# Side-chain changes in a minibinder against electron transfer flavoprotein regulatory factor 1 homolog

The site on electron transfer flavoprotein regulatory factor 1 homolog posed a problem of mixed chemistry. Its largely helical surface placed leucines and tyrosines beside glutamate, lysine and arginine, so a binder had to cover nonpolar groups without leaving buried charges unpaired.

Target sequence: MSQLRSKVISLYKHLQYLGREYPGLNGPQKFRKQIHDAFMNHKDEQDPKKIVALLAQGRYLAKEVEALYSLKKYRSVKQRYSYND

Starting 92-residue minibinder: MSKKEKKKKLKKDRKEFLKFMDKNIFPVLGGVSKEELKEGKKEFKKILKRYKNPNDFPDAFVEFYRRFRRKRRREGKPSKSFFFERYLPSIL

The two are predicted to dock like this:
């Protein structure tokens, strides 16, 4: 249980960090609120199998956000290069 | 830059974008079989050829993903992506 709790806290911190660059009007605030609410909604979960499944879902979410950021970064780099051409 | 040089650069840019997509984007598509992904990449390559400006290559993926998602919904296949479905257009 304490090992899973440590992993939950680490995932929360990582998702909150990723939320700093979330796009759109009030994007960082909206994303961070969604992450906070999702974690609070499951704060009392005691079943280790359910906690592991929630961790897997959250880790996939983090990978998805990182992928979207990489695509956004690609557009920013190509936009600068094209204008300079 | 001549028209010939621009076409050659565009072809190189498409190759680079496809490498980027294979490394960073396609692996994140959850719940997609190897066979489905292979066919999807063929469709993506067709869509990408219609885009003449590298700045617009991410929009080719938006177009592809919208079609890909719609086909999967018709076939009753689940989507495990929370962000690609809801936020991909707004990210770009």

All structures and binding outcomes described here were computed, and none was measured experimentally. Each mutant was compared with the parent, the best design up to that point.

## F17E, F83Q and F84L

With F17E, F83Q and F84L, predicted affinity fell sharply. In the parent, F17 lay against target L71 and Y74, F83 against target Y22, F31, L61, E64 and V65, and F84 against target E64, A67 and L68. The mutant could not be placed reliably. Polar groups probably suited these largely nonpolar patches poorly, although no single mutation could be blamed.

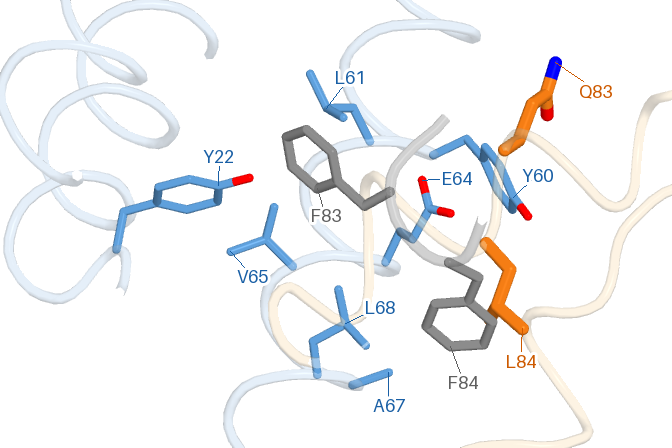
F83Q and F84L on the parent's pose near target Y22, L61, E64 and L68, with old side chains gray, new ones orange and target residues blue. In every panel, a dashed line is a polar contact in that particular model; a bond that most other predictions lack is treated as absent in the text.

## F17Y, Y87F and I91R

The predicted effect of F17Y, Y87F and I91R was strongly negative. Binder Y87 had touched target Y22, and I91 had touched target P23 and L68. A new hydroxyl or charge near the target's leucines may have been costly, but the mutant's pose was too uncertain to tell.

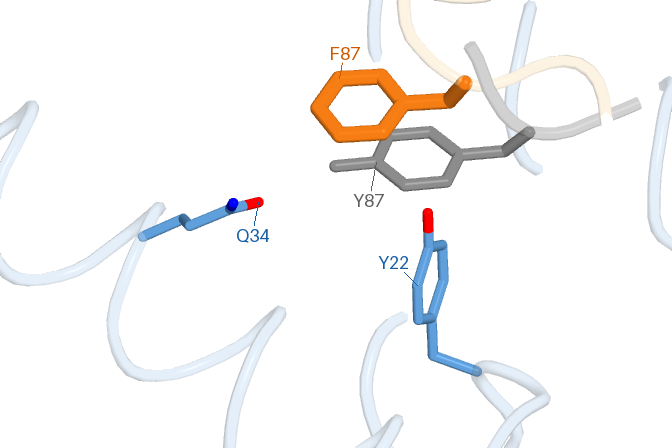
Y87F, overlaid on the parent's pose, with target Y22 and Q34.

## I25V

I25V left predicted affinity essentially unchanged and was not retained. The shorter side chain in helix 1 met target L71 instead of A67, and binder F61 also reached L71, suggesting an even trade of nonpolar contacts.

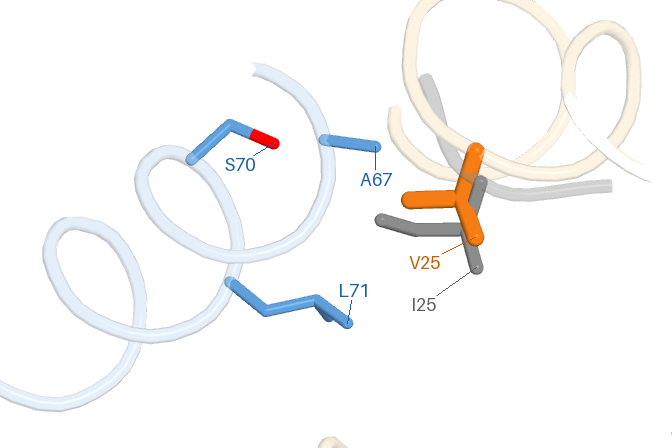
I25V beside target A67, S70 and L71.

## K9I, N24L and P58I

Together, K9I, N24L and P58I were expected to hurt binding. Binder K9 had no stable partner, N24 rested on target S70, and P58 in helix 3 fitted against target L71, Y74 and R75. Isoleucine may have fitted there less well than the compact proline, but no dependable pose emerged.

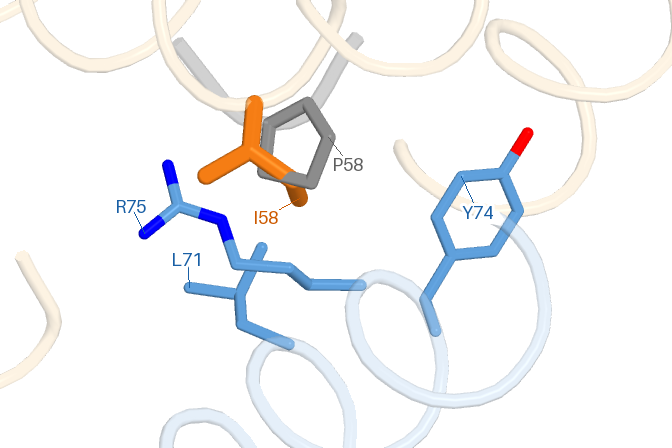
P58I with target L71, Y74 and R75.

## N55A

N55A raised predicted affinity, and this mutant became the parent. The alanine in helix 3 kept the backbone hydrogen bond to target R75 and added packing against target K78 and Q79, while binder P54 also reached K78. A small methyl group probably let the helix settle against the aliphatic portions of these long polar side chains.

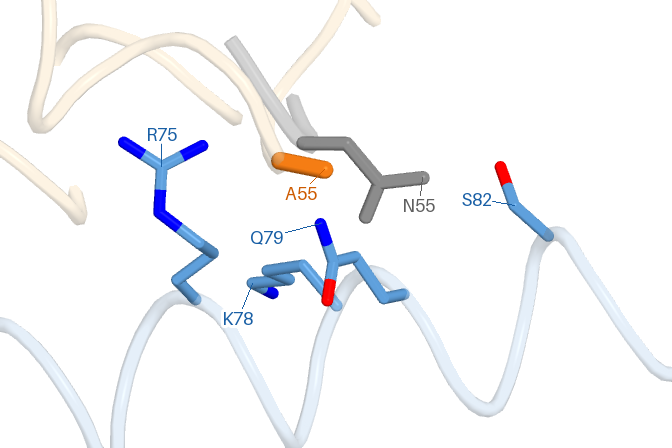
N55A near target R75, K78, Q79 and S82.

## F20M, I25V and S81A

The predicted effect of F20M, I25V and S81A was neutral, so the parent stood. M20 kept target S70 but lost L71 and Y74, V25 kept only target L71, and A81 gave up the serine's hydrogen bond to target E64. New contacts may have compensated, including a salt bridge from binder D13 to target K78.

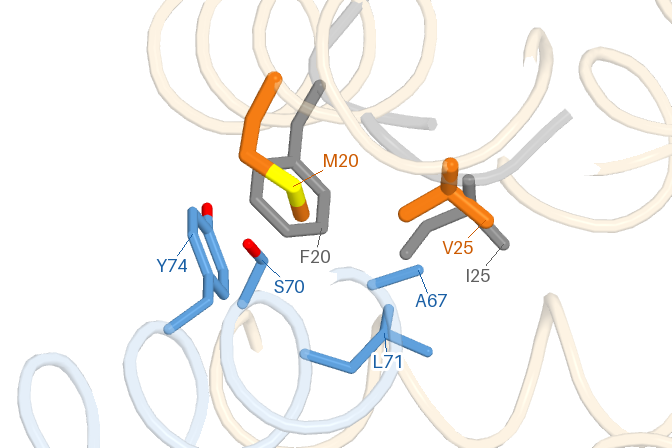
F20M and I25V facing target A67, S70, L71 and Y74.

## I25V, F82L and F83I

Combining I25V, F82L and F83I was expected to help, and all three were carried forward. In the binder's C-terminal loop, L82 gained packing against target Y60 and L61. I83 kept target Y22, L61, E64 and L68 but lost F31 and V65, and both loop residues preserved their backbone hydrogen bonds to E64. V25 again lost target A67. Since I25V had been neutral in an earlier parent, the loop pair was the likelier source of the gain.

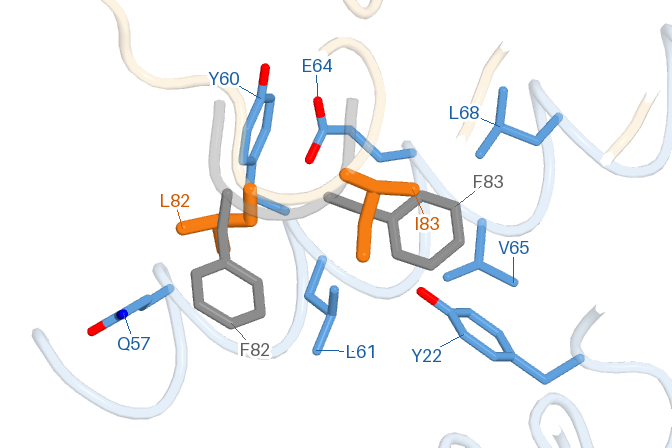
F82L and F83I among target Y22, Y60, L61, E64 and L68.

## K80E, L82M and F84Y

Predicted affinity fell with K80E, L82M and F84Y. E80 gained a backbone hydrogen bond to target Y60, and M82 kept the leucine's partners, but Y84 lost target A67 and binder I83 lost target L61. Looser loop packing, or an added negative charge in the region of target E64, may have outweighed the new bond.

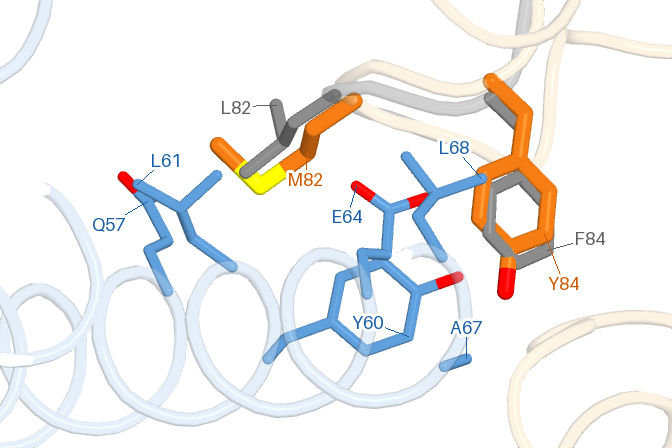
L82M and F84Y with target Y60, L61, E64, A67 and L68.

## V25A, L82V and Y87L

V25A, L82V and Y87L had a negative predicted effect. A25 no longer reached target L71, V82 lost target Y60 and L61, and binder V28 lost target A67. Although L87 added a contact with target L68, the two shortened side chains probably left nonpolar surface uncovered.

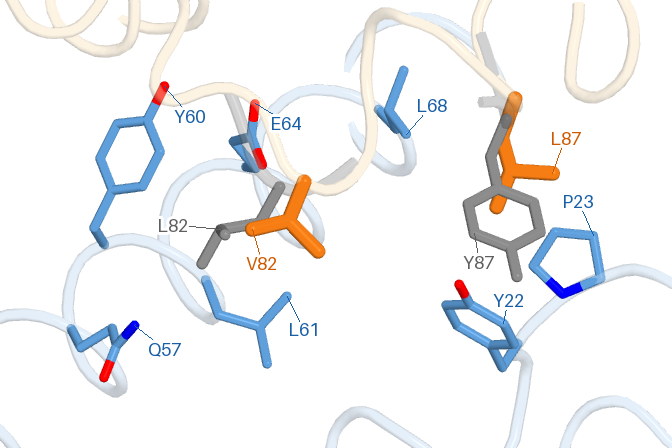
L82V and Y87L near target Y22, Y60, L61 and L68.

## K52E

K52E made no appreciable difference to predicted affinity and was not kept. Neither side chain at this loop position engaged the target steadily, which probably explained why reversing the charge was tolerated.

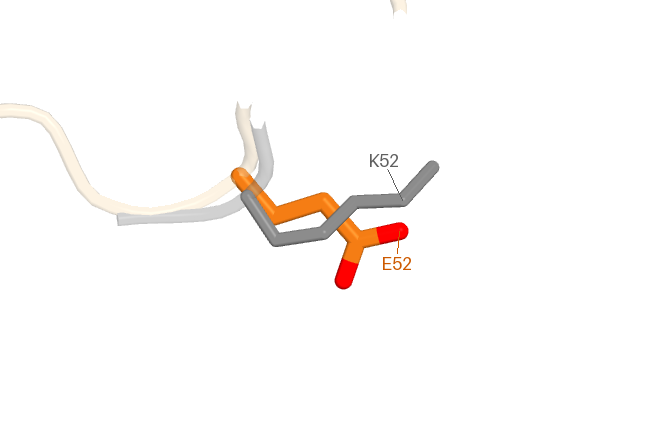
K52E, with no target residue close enough to draw.

## E85N

Predicted affinity held steady with E85N, leaving the parent in place. Although it lay in the loop that bound the target, this position had no lasting partner as either glutamate or asparagine.

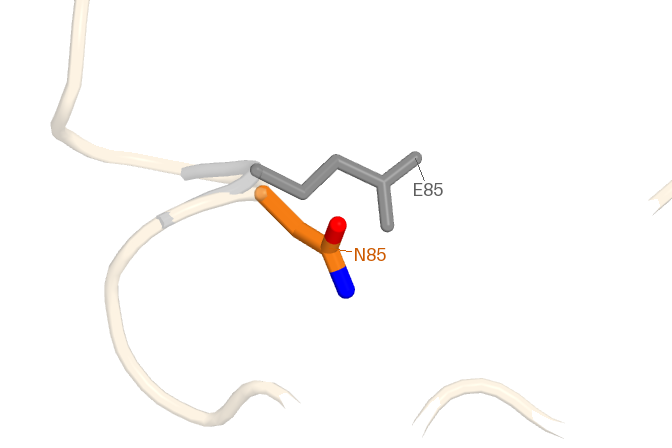
E85N, with no target residue within drawing range.

## V28I, S81D and I91L

V28I, S81D and I91L were expected to hurt binding severely. I28 lost target A67, whereas L91 kept target P23 and L68. D81 lost the serine's hydrogen bond to target E64, and binder L82 lost both its backbone bond to E64 and its contact with target L61. Repulsion between D81 and the target glutamate was a plausible cause, though it was not isolated.

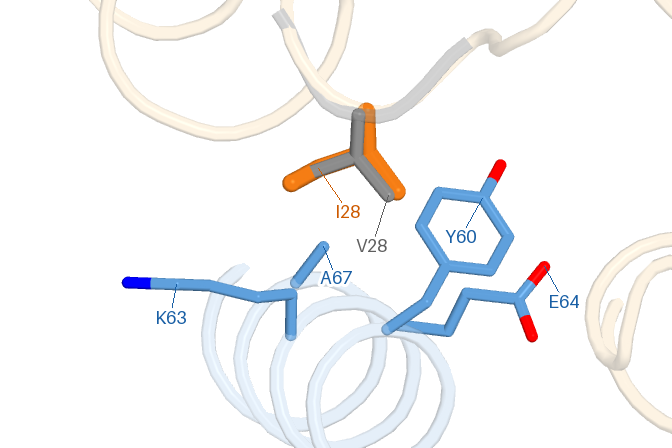
V28I beside target Y60, K63, E64 and A67.

## F17V, S81L and L82H

F17V, S81L and L82H produced a large fall in predicted affinity. V17 kept target Y74 but lost L71, and L81 replaced the hydrogen bond to target E64 with packing against Y60 and E64. The more polar H82 lost target Y60 and L61. Gains elsewhere, including binder M21 against target L71, apparently could not compensate.

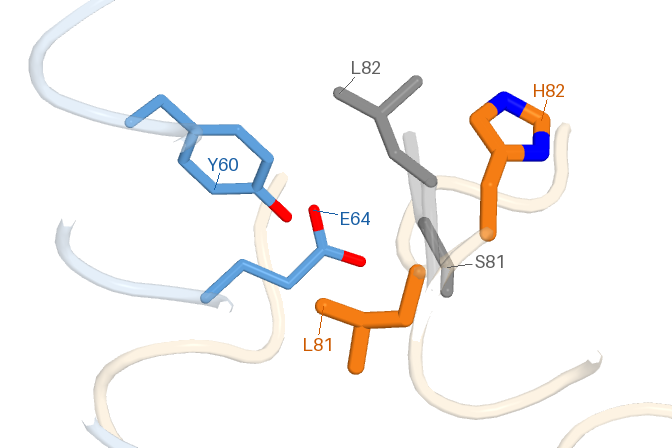
L82H and S81L near target Y60 and E64, with the parent overlaid on the mutant's pose.

## M21L, P54W and L82I

For M21L, P54W and L82I, the predicted effect was strongly negative. Position 21 only grazed target L71, before and after. The bulky W54 reached target S82, but binder A55 lost target K78 and Q79, perhaps through crowding. I82 lost target Y60 and L61, suggesting that branching close to the backbone suited this position poorly.

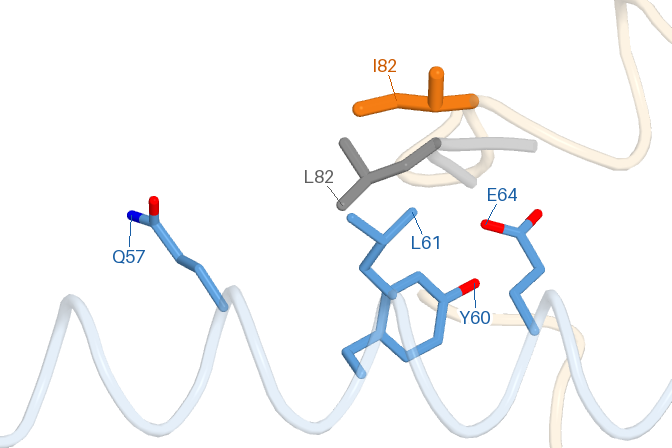
L82I with target Q57, Y60, L61 and E64.

## P58F, K80V and Y87I

With P58F, K80V and Y87I, predicted affinity dropped steeply. In the parent, K80 had only brushed target Y60, and Y87 had rested on target Y22. Phenylalanine may have overfilled the proline's place against target L71, Y74 and R75, but there was no reliable pose to confirm this.

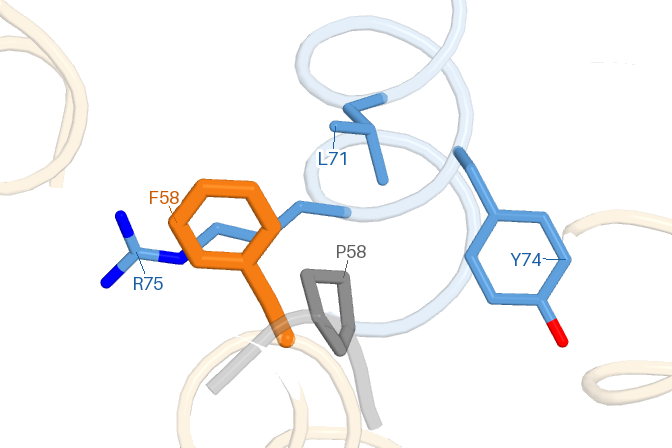
P58F facing target L71, Y74 and R75.

## N53K, E85N and Y87N

N53K, E85N and Y87N had a positive predicted effect and passed into the parent. None of the new loop residues contacted the target steadily: position 53 lost a marginal contact with target S82, and position 87 lost target Y22. Binder L92 gained target L68, while L82 lost target Y60 and F84 lost target A67 and L68. These contacts did not explain the gain, and E85N alone had been neutral.

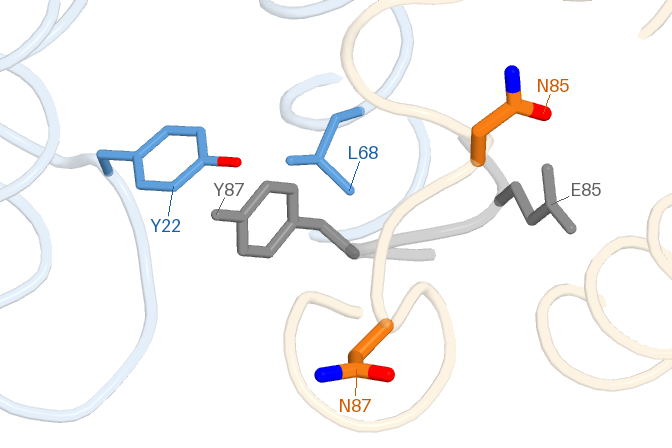
Y87N and E85N with target Y22 and L68.

## L29F, D59M and F61Y

Introducing L29F, D59M and F61Y lowered predicted affinity. F29 lost a faint contact with target Y60, and the uncharged M59 lost the salt bridge to target R75, which binder D56 took up. Y61 stayed against target L71, but binder F17 lost that contact. Either the altered charge pairing or the thinner cover over L71 could have contributed.

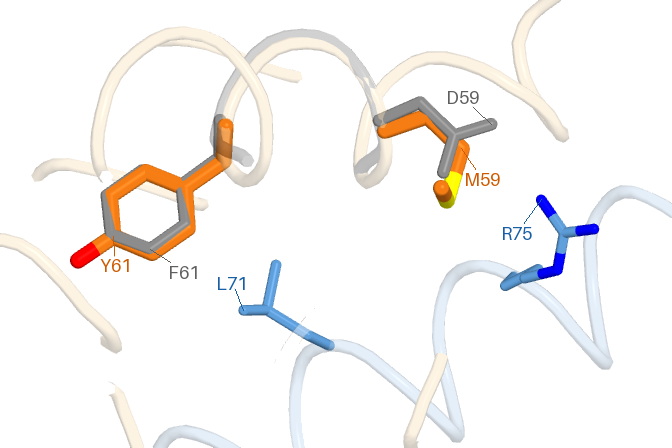
F61Y and D59M near target L71 and R75.

## The final design

The best design carried I25V, N53K, N55A, F82L, F83I, E85N and Y87N. Its predicted binding was far better than that of the starting design, and its interface was modelled with confidence.

Final sequence: MSKKEKKKKLKKDRKEFLKFMDKNVFPVLGGVSKEELKEGKKEFKKILKRYKKPADFPDAFVEFYRRFRRKRRREGKPSKSLIFNRNLPSIL

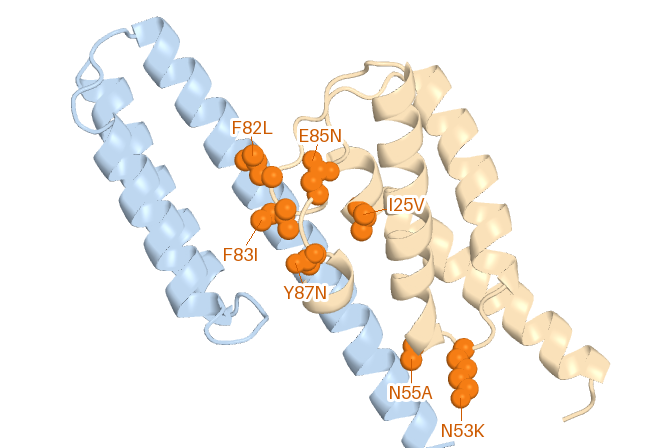
The final complex, with the target pale blue, the binder pale orange and side chains that differ from the start as orange spheres.

## What the predictions favored

The predictions favored nonpolar cover over target L71 and Y74, supplied by binder F17, F20, V25, F57, P58 and F61. Methionine at 20 was tolerated in one combination, and position 25 accepted isoleucine or valine. Beside this patch, alanine at 55 against target K78 and Q79 was the only improvement traced to a single mutation, and the acidic D59 paired with target R75.

Around target E64, the favored loop offered hydrogen bonds from S81 and from the backbone at 82 and 83, with leucine and isoleucine at those two positions covering target L61. Binder V28 and G30 made backbone hydrogen bonds to target Y60, and the aliphatic I91 and L92 covered target L68. Positions 52 and 85 tolerated the polar replacements tried, and 87 did not need an aromatic ring.

The predictions disfavored replacing F17, P58 or L82, shrinking 25 to alanine, and placing tryptophan at 54, aspartate or leucine at 81, or glutamine at 83. Each of these changes was tested only alongside others, so its individual cost remained an inference.